The target is a DUF4649 family protein from Lactococcus, possibly a single domain of it.

Target sequence: MLKLKIRMTNGGTYDDEFENVSEFVSLMLDDFPPMDDADEILDVEIDGEKYEFSGTANELYYELVNKK

Starting binder sequence: NFYNINLALLSRRERREFLRIIRIVRRKLRRRIEEILREAEEAAEEEEVSEEEAEEIARKRIRRLLRRASHYLYRKYLKLLAEARRQ

All structures and outcomes here are computed, so every statement about binding is a prediction rather than a measurement.

## Design 1: positions 68, 69 and 79

With R68->N, A69->M and K79->N, all in the binder's second helix, the design scores far below its parent, the starting sequence. R68 forms a salt bridge with target D16 and lies against L27, whereas asparagine instead hydrogen-bonds to the backbone of target F32 and touches F32, P33 and P34. N79 hydrogen-bonds to target N10 but gives up the salt bridge to D36. M69 still meets F32, though binder L29 no longer does. New salt bridges form elsewhere, but they apparently cannot offset the lost charge pairs and altered packing.

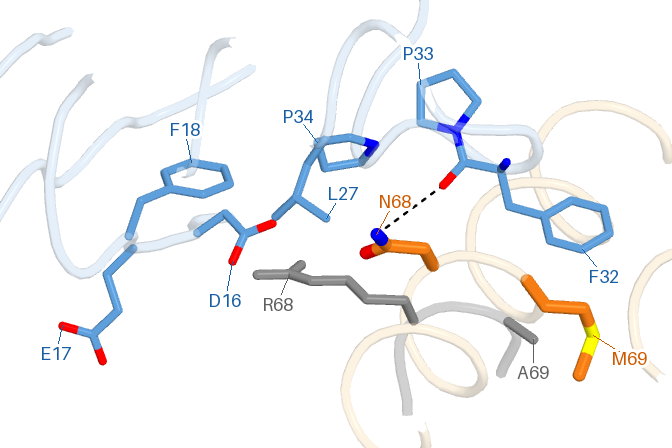
R68->N and A69->M near target D16, L27 and F32, with old side chains in gray, new ones in orange and target residues in blue. Here and below, any dashes link polar atoms that lie close in one sampled model; a bond that most other predictions lack is treated as absent in the text.

## Design 2: positions 25, 76 and 82

V25->L in the first helix, with K76->M and A82->N in the second, underperforms the parent sequence by a wide margin in silico. L25 keeps valine's contact with target F32, and N82 adds a hydrogen bond to target N10. Methionine, however, cannot replace the salt bridge from K76 to target D36. Binder A69 also loses F32, and Y72 loses P33, so the missing charge and crowding by leucine are both plausible causes.

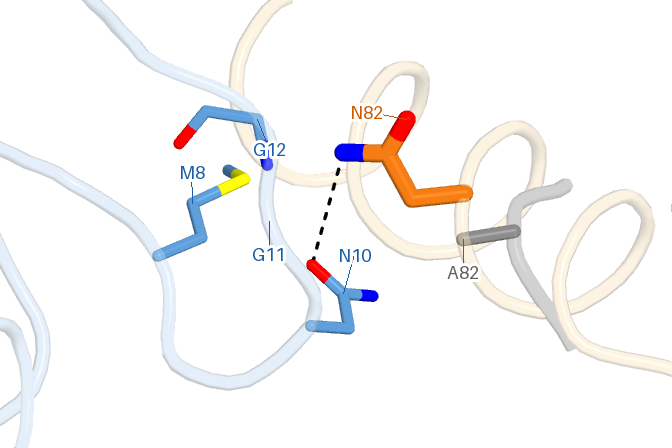
A82->N beside target M8 and N10.

## Design 3: positions 65, 71 and 79

The combination of L65->A, H71->F and K79->A scores below the parent sequence. Alanine is too short to reach target F32 from position 65, and at 79 it loses the salt bridge to target D36 and only grazes N10. F71 keeps histidine's contact with target Y14 but not with P34. The truncations are the likelier cost, since they remove both hydrophobic packing and charge pairing.

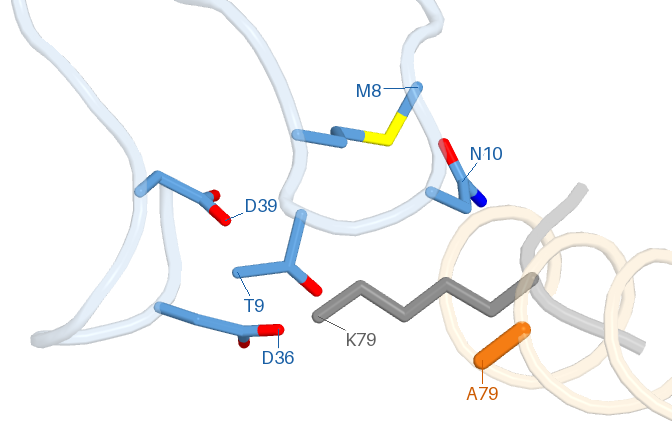
K79->A near target N10, D36 and D39.

## Design 4: positions 25, 26, 72 and 76

This design carries V25->A, R26->P, Y72->W and K76->V, and it scores far below the parent sequence. No reliable complex is predicted, so only the old contacts can guide us. V25 and Y72 both rest on target F32, and K76 pairs with target D36. R26 makes no lasting contact, but proline lacks the backbone amide hydrogen a helix needs and may distort the first helix.

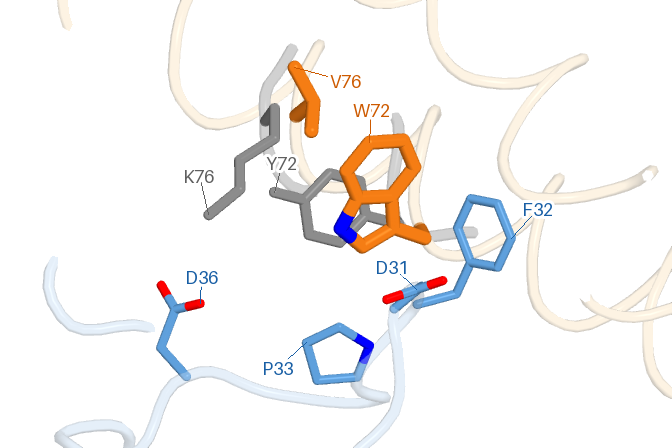
Y72->W and K76->V near target F32, P33 and D36.

## Design 5: positions 32, 65, 69 and 86

Together, R32->Q, L65->Q, A69->E and R86->M underperform the parent sequence heavily in silico, leaving the binder's placement uncertain. The two arginines only brush the target, at D31 and N10 respectively. L65 and A69, by contrast, help enclose target F32. Putting an amide and a negative charge against that nonpolar ring is the most plausible problem.

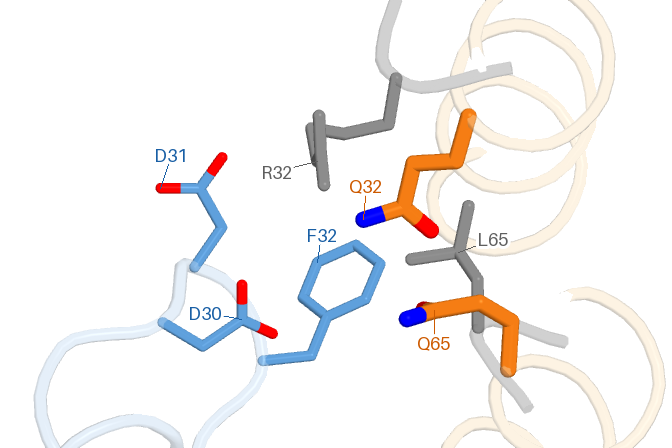
R32->Q and L65->Q near target D30, D31 and F32.

## Design 6: positions 25, 59, 64 and 71

With V25->A, R59->E, R64->D and H71->L, the design scores about level with the parent sequence, which is retained. A25 still reaches target F32, and position 59 stays clear of the target. D64 loses the salt bridge to target E23, and L71 loses contact with Y14 and P34, while binder R32 gains a salt bridge to target D30. The lost contacts seem either dispensable or compensated.

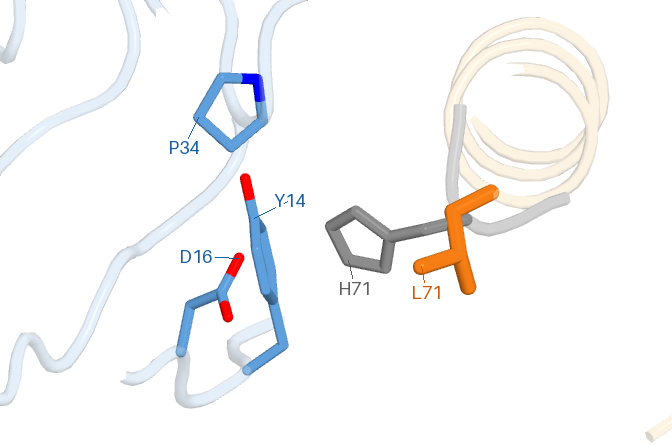
H71->L near target Y14, D16 and P34.

## Design 7: positions 25, 72 and 82

V25->P, Y72->G and A82->R give a design that scores far below the parent sequence and has no dependable predicted binding mode. Glycine removes the ring that covers target F32 and P33, and proline replaces another partner of F32. Both also tend to destabilize helices. These changes seem more consequential than the arginine at 82, where alanine only skims target N10.

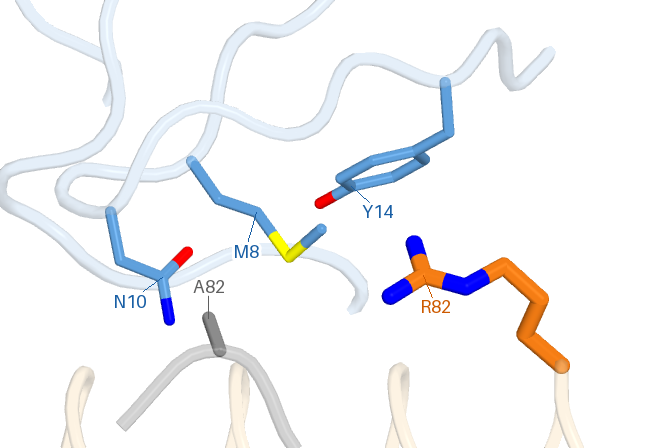
A82->R, laid onto the parent's pose, near target M8, N10 and Y14.

## Design 8: positions 68, 71 and 79

A design combining R68->W, H71->Y and K79->T greatly underperforms the parent sequence in silico. Its docking is too uncertain to read new contacts. The substitutions remove the positive charges that pair with target D16 and D36, and enlarge the ring next to target Y14 and P34. Lost attraction to this acidic surface could explain the drop, as could the added bulk.

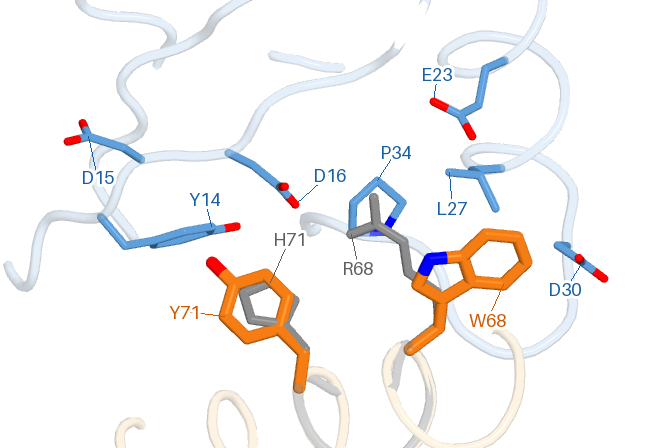
R68->W and H71->Y, laid onto the parent's pose, near target Y14, D16, L27 and P34.

## Design 9: positions 31, 69 and 71

R31->Q in the first helix, plus A69->F and H71->N in the second, scores below the parent sequence. Q31 drops the salt bridge to target D31, and N71 leaves target Y14 and P34. F69 touches target F32, and binder I24 now does too, but L29 and L65 lose it. This suggests that a large ring at 69 displaces its neighbors from F32.

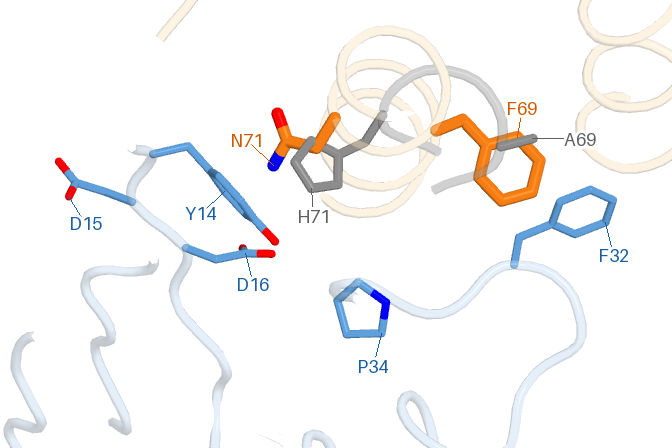
H71->N and A69->F near target Y14, F32 and P34.

## Design 10: positions 6, 24 and 66

The substitutions are N6->D in a loop, I24->V in the first helix and L66->Y in the second, and the design outperforms the parent sequence in silico. None of these positions holds a stable contact with the target before or after, and binder H71 and R75 actually stop packing against target P34. The contacts do not explain the gain. All three substitutions carry forward in the new parent sequence.

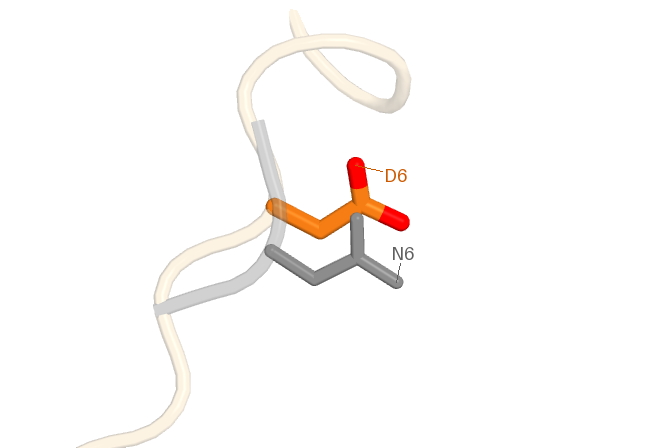
N6->D, with no target residue close enough to be drawn.

## Design 11: positions 32, 76 and 84

Adding R32->Q, K76->V and A84->S puts the score far below that of the new parent sequence. Binder R32 now forms salt bridges with target D30 and D31, and glutamine keeps only a hydrogen bond to D31. V76 loses the salt bridge to target D36, while position 84 remains off the interface. As in designs 2 and 4, a large drop accompanies the removal of K76, though other changes could contribute.

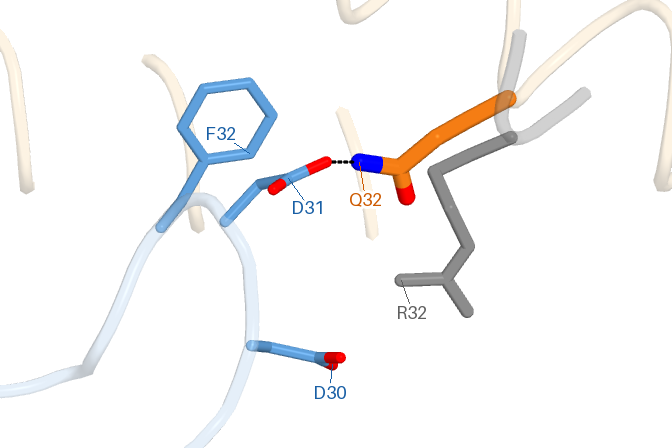
R32->Q beside target D30, D31 and F32.

## Design 12: positions 25, 69 and 75

With V25->L, A69->V and R75->H, the design falls far below the parent sequence in score, and the binder shifts on the target. R75 lies along target M8, Y14 and M35, hydrogen-bonds to the backbone of P33 and P34, and pairs with D36. Histidine keeps much of the packing and hydrogen-bonds to target D39, but loses the backbone bonds and the salt bridge. L25 still touches target F32, while V69 and L29 do not. Both regions are disturbed, so either could account for the drop.

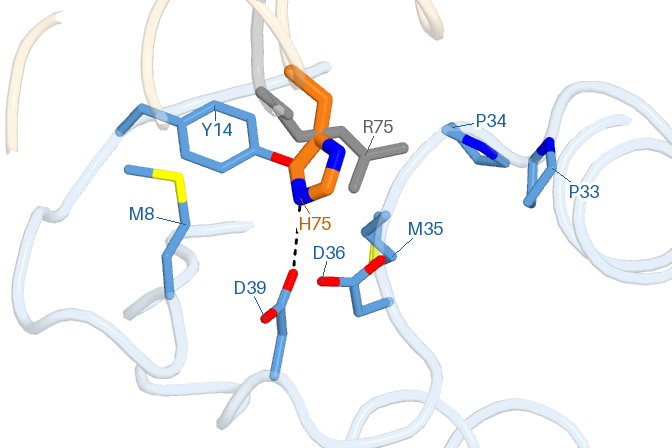
R75->H among target M8, Y14, P33, P34, D36 and D39.

## Design 13: positions 29, 32 and 76

L29->V, R32->Y and K76->N underperform the parent sequence by a large margin in silico. V29 maintains contact with target F32. Y32 trades arginine's salt bridges for a hydrogen bond to target D31 and packing against D31 and F32. N76 no longer engages target D36, which hints that polarity alone cannot stand in for lysine's reach and charge.

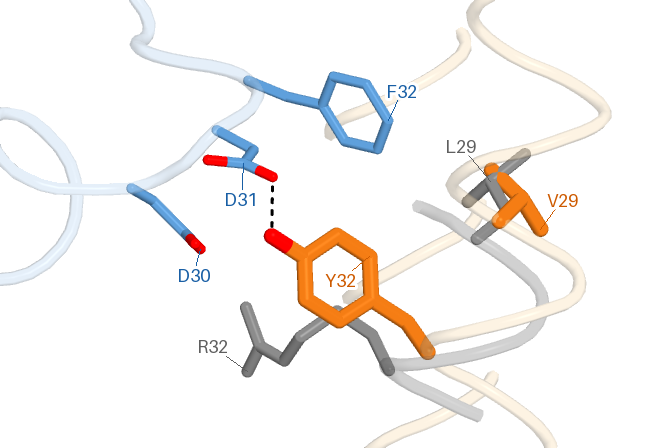
R32->Y and L29->V near target D30, D31 and F32.

## Design 14: positions 11, 25 and 71

This design combines S11->I in a loop with V25->A and H71->F, and it scores above the parent sequence. Position 11 stays away from the target, A25 preserves the contact with target F32, and F71 meets target Y14 as histidine does. A more hydrophobic ring may suit Y14, but the partners are unchanged and no single substitution can be credited. The presence of F71 also suggests that the alanines are the trouble in design 3. This becomes the parent sequence.

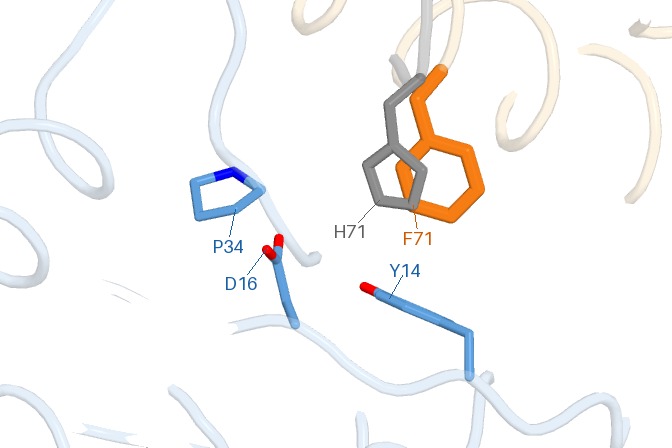
H71->F near target Y14, D16 and P34.

## Design 15: positions 64, 72 and 79

R64->D, Y72->W and K79->P yield a score below the parent sequence's. By now R64 only grazes target E23, so aspartate has little to lose. W72 retains target F32 but not P33. K79 in this parent touches target M8, hydrogen-bonds to T9 and forms salt bridges with D36 and D39. Proline gives all of that up and may kink the helix, making it the leading suspect.

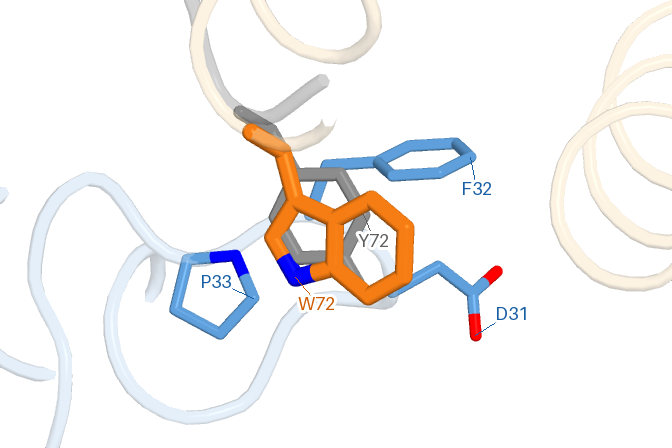
Y72->W beside target D31, F32 and P33.

## Design 16: positions 27, 32, 64 and 84

With R27->M, R32->Q, R64->D and A84->S, the design outperforms the parent sequence in silico and replaces it. Q32 hydrogen-bonds to target D31, which arginine only brushes in this parent, and the other three new residues make no lasting contact. Binder R68 switches its salt bridge from target D16 to D30 and packs against L27, while binder R31 releases D31. Which change helps is unresolved. However, Q32 and S84 also appear in design 11, so their presence here points to K76->V as the main cost there, although the parents differ.

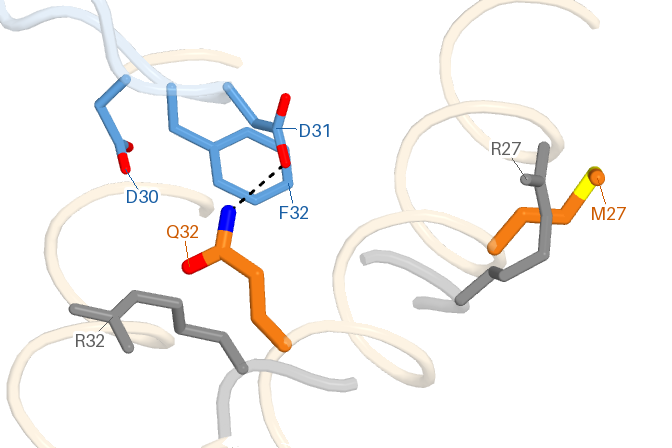
R32->Q and R27->M, with target D30, D31 and F32.

## Design 17: positions 25, 65, 68 and 78

A25->E, L65->P, R68->I and L78->F score far below the parent sequence, and no trustworthy complex emerges. Glutamate brings a charge to a position facing target F32, and proline removes another F32 partner while probably straining the second helix. Isoleucine cannot pair with target D30 as R68 does, and phenylalanine adds bulk where L78 meets target M8. Any of these could contribute.

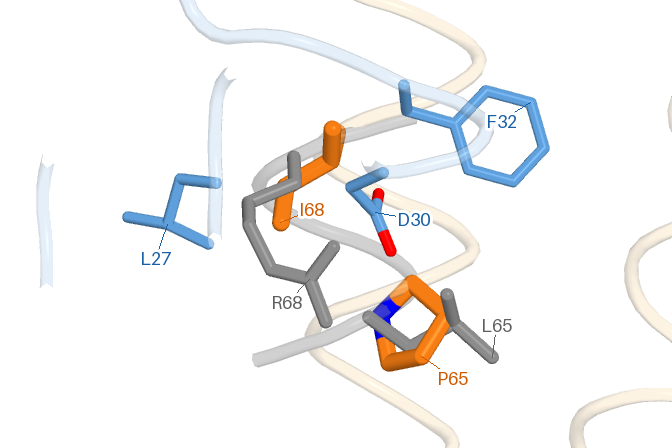
R68->I and L65->P, laid onto the parent's pose, near target L27, D30 and F32.

## Design 18: positions 32, 68 and 75

Q32->R, R68->K and R75->D underperform the parent sequence severely in silico, with the binder's position left in doubt. Arginine at 32 is tolerated in earlier parents, and lysine at 68 keeps a positive charge. Aspartate at 75 is the probable cause: it cannot donate arginine's hydrogen bonds to the backbone of target P33 and P34, and it would place a negative charge beside target D36.

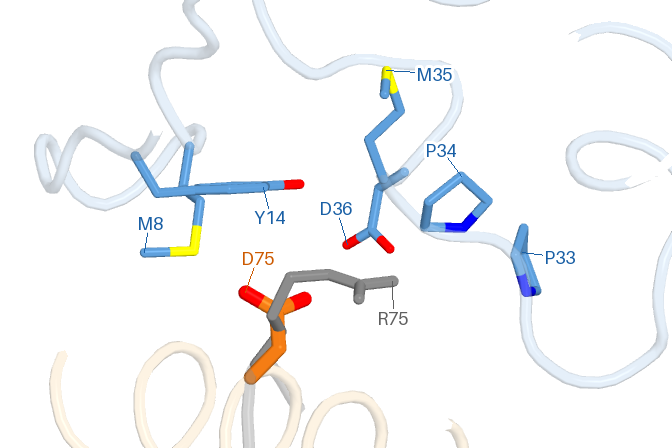
R75->D, laid onto the parent's pose, near target Y14, P33, P34 and D36.

## What the predictions favor

Design 16 is the best overall. It carries the substitutions from designs 10, 14 and 16, scores far above the starting sequence and has a confidently predicted interface.

Final binder sequence: NFYNIDLALLIRRERREFLRIIRVARMKLRRQIEEILREAEEAAEEEEVSEEEAEEIARKRIRDLYRRASFYLYRKYLKLLAESRRQ

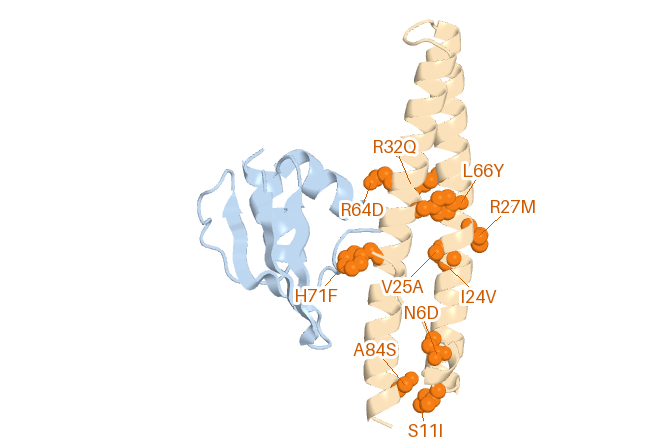
The final complex, with the target in pale blue, the binder in pale orange and side chains that differ from the start as orange spheres.

The predictions favor a snug, largely nonpolar pocket for target F32, formed by binder A25, K28, L29, L65, A69 and Y72. Small residues suit 25 (alanine or valine) and 69 (alanine), leucine suits 65, and tyrosine at 72 also covers target P33. Nearby, F71 meets target Y14 and L78 meets M8.

They also favor long, positive side chains facing the target's acidic loop. Binder R75 combines packing, backbone hydrogen bonds and a salt bridge to target D36. K76 also pairs with D36, K79 with D36 and D39, and R68 with D30. Every design that replaces one of these four scores below its parent, though always with other substitutions present. Binder positions 32 and 64 appear not to need a positive charge.

The changes to avoid, on this computed evidence, are extra bulk or charge at 25 and 69, polar or shortened side chains at 65, loss of the positive charges at 68, 75, 76 and 79, and proline or glycine within the helices.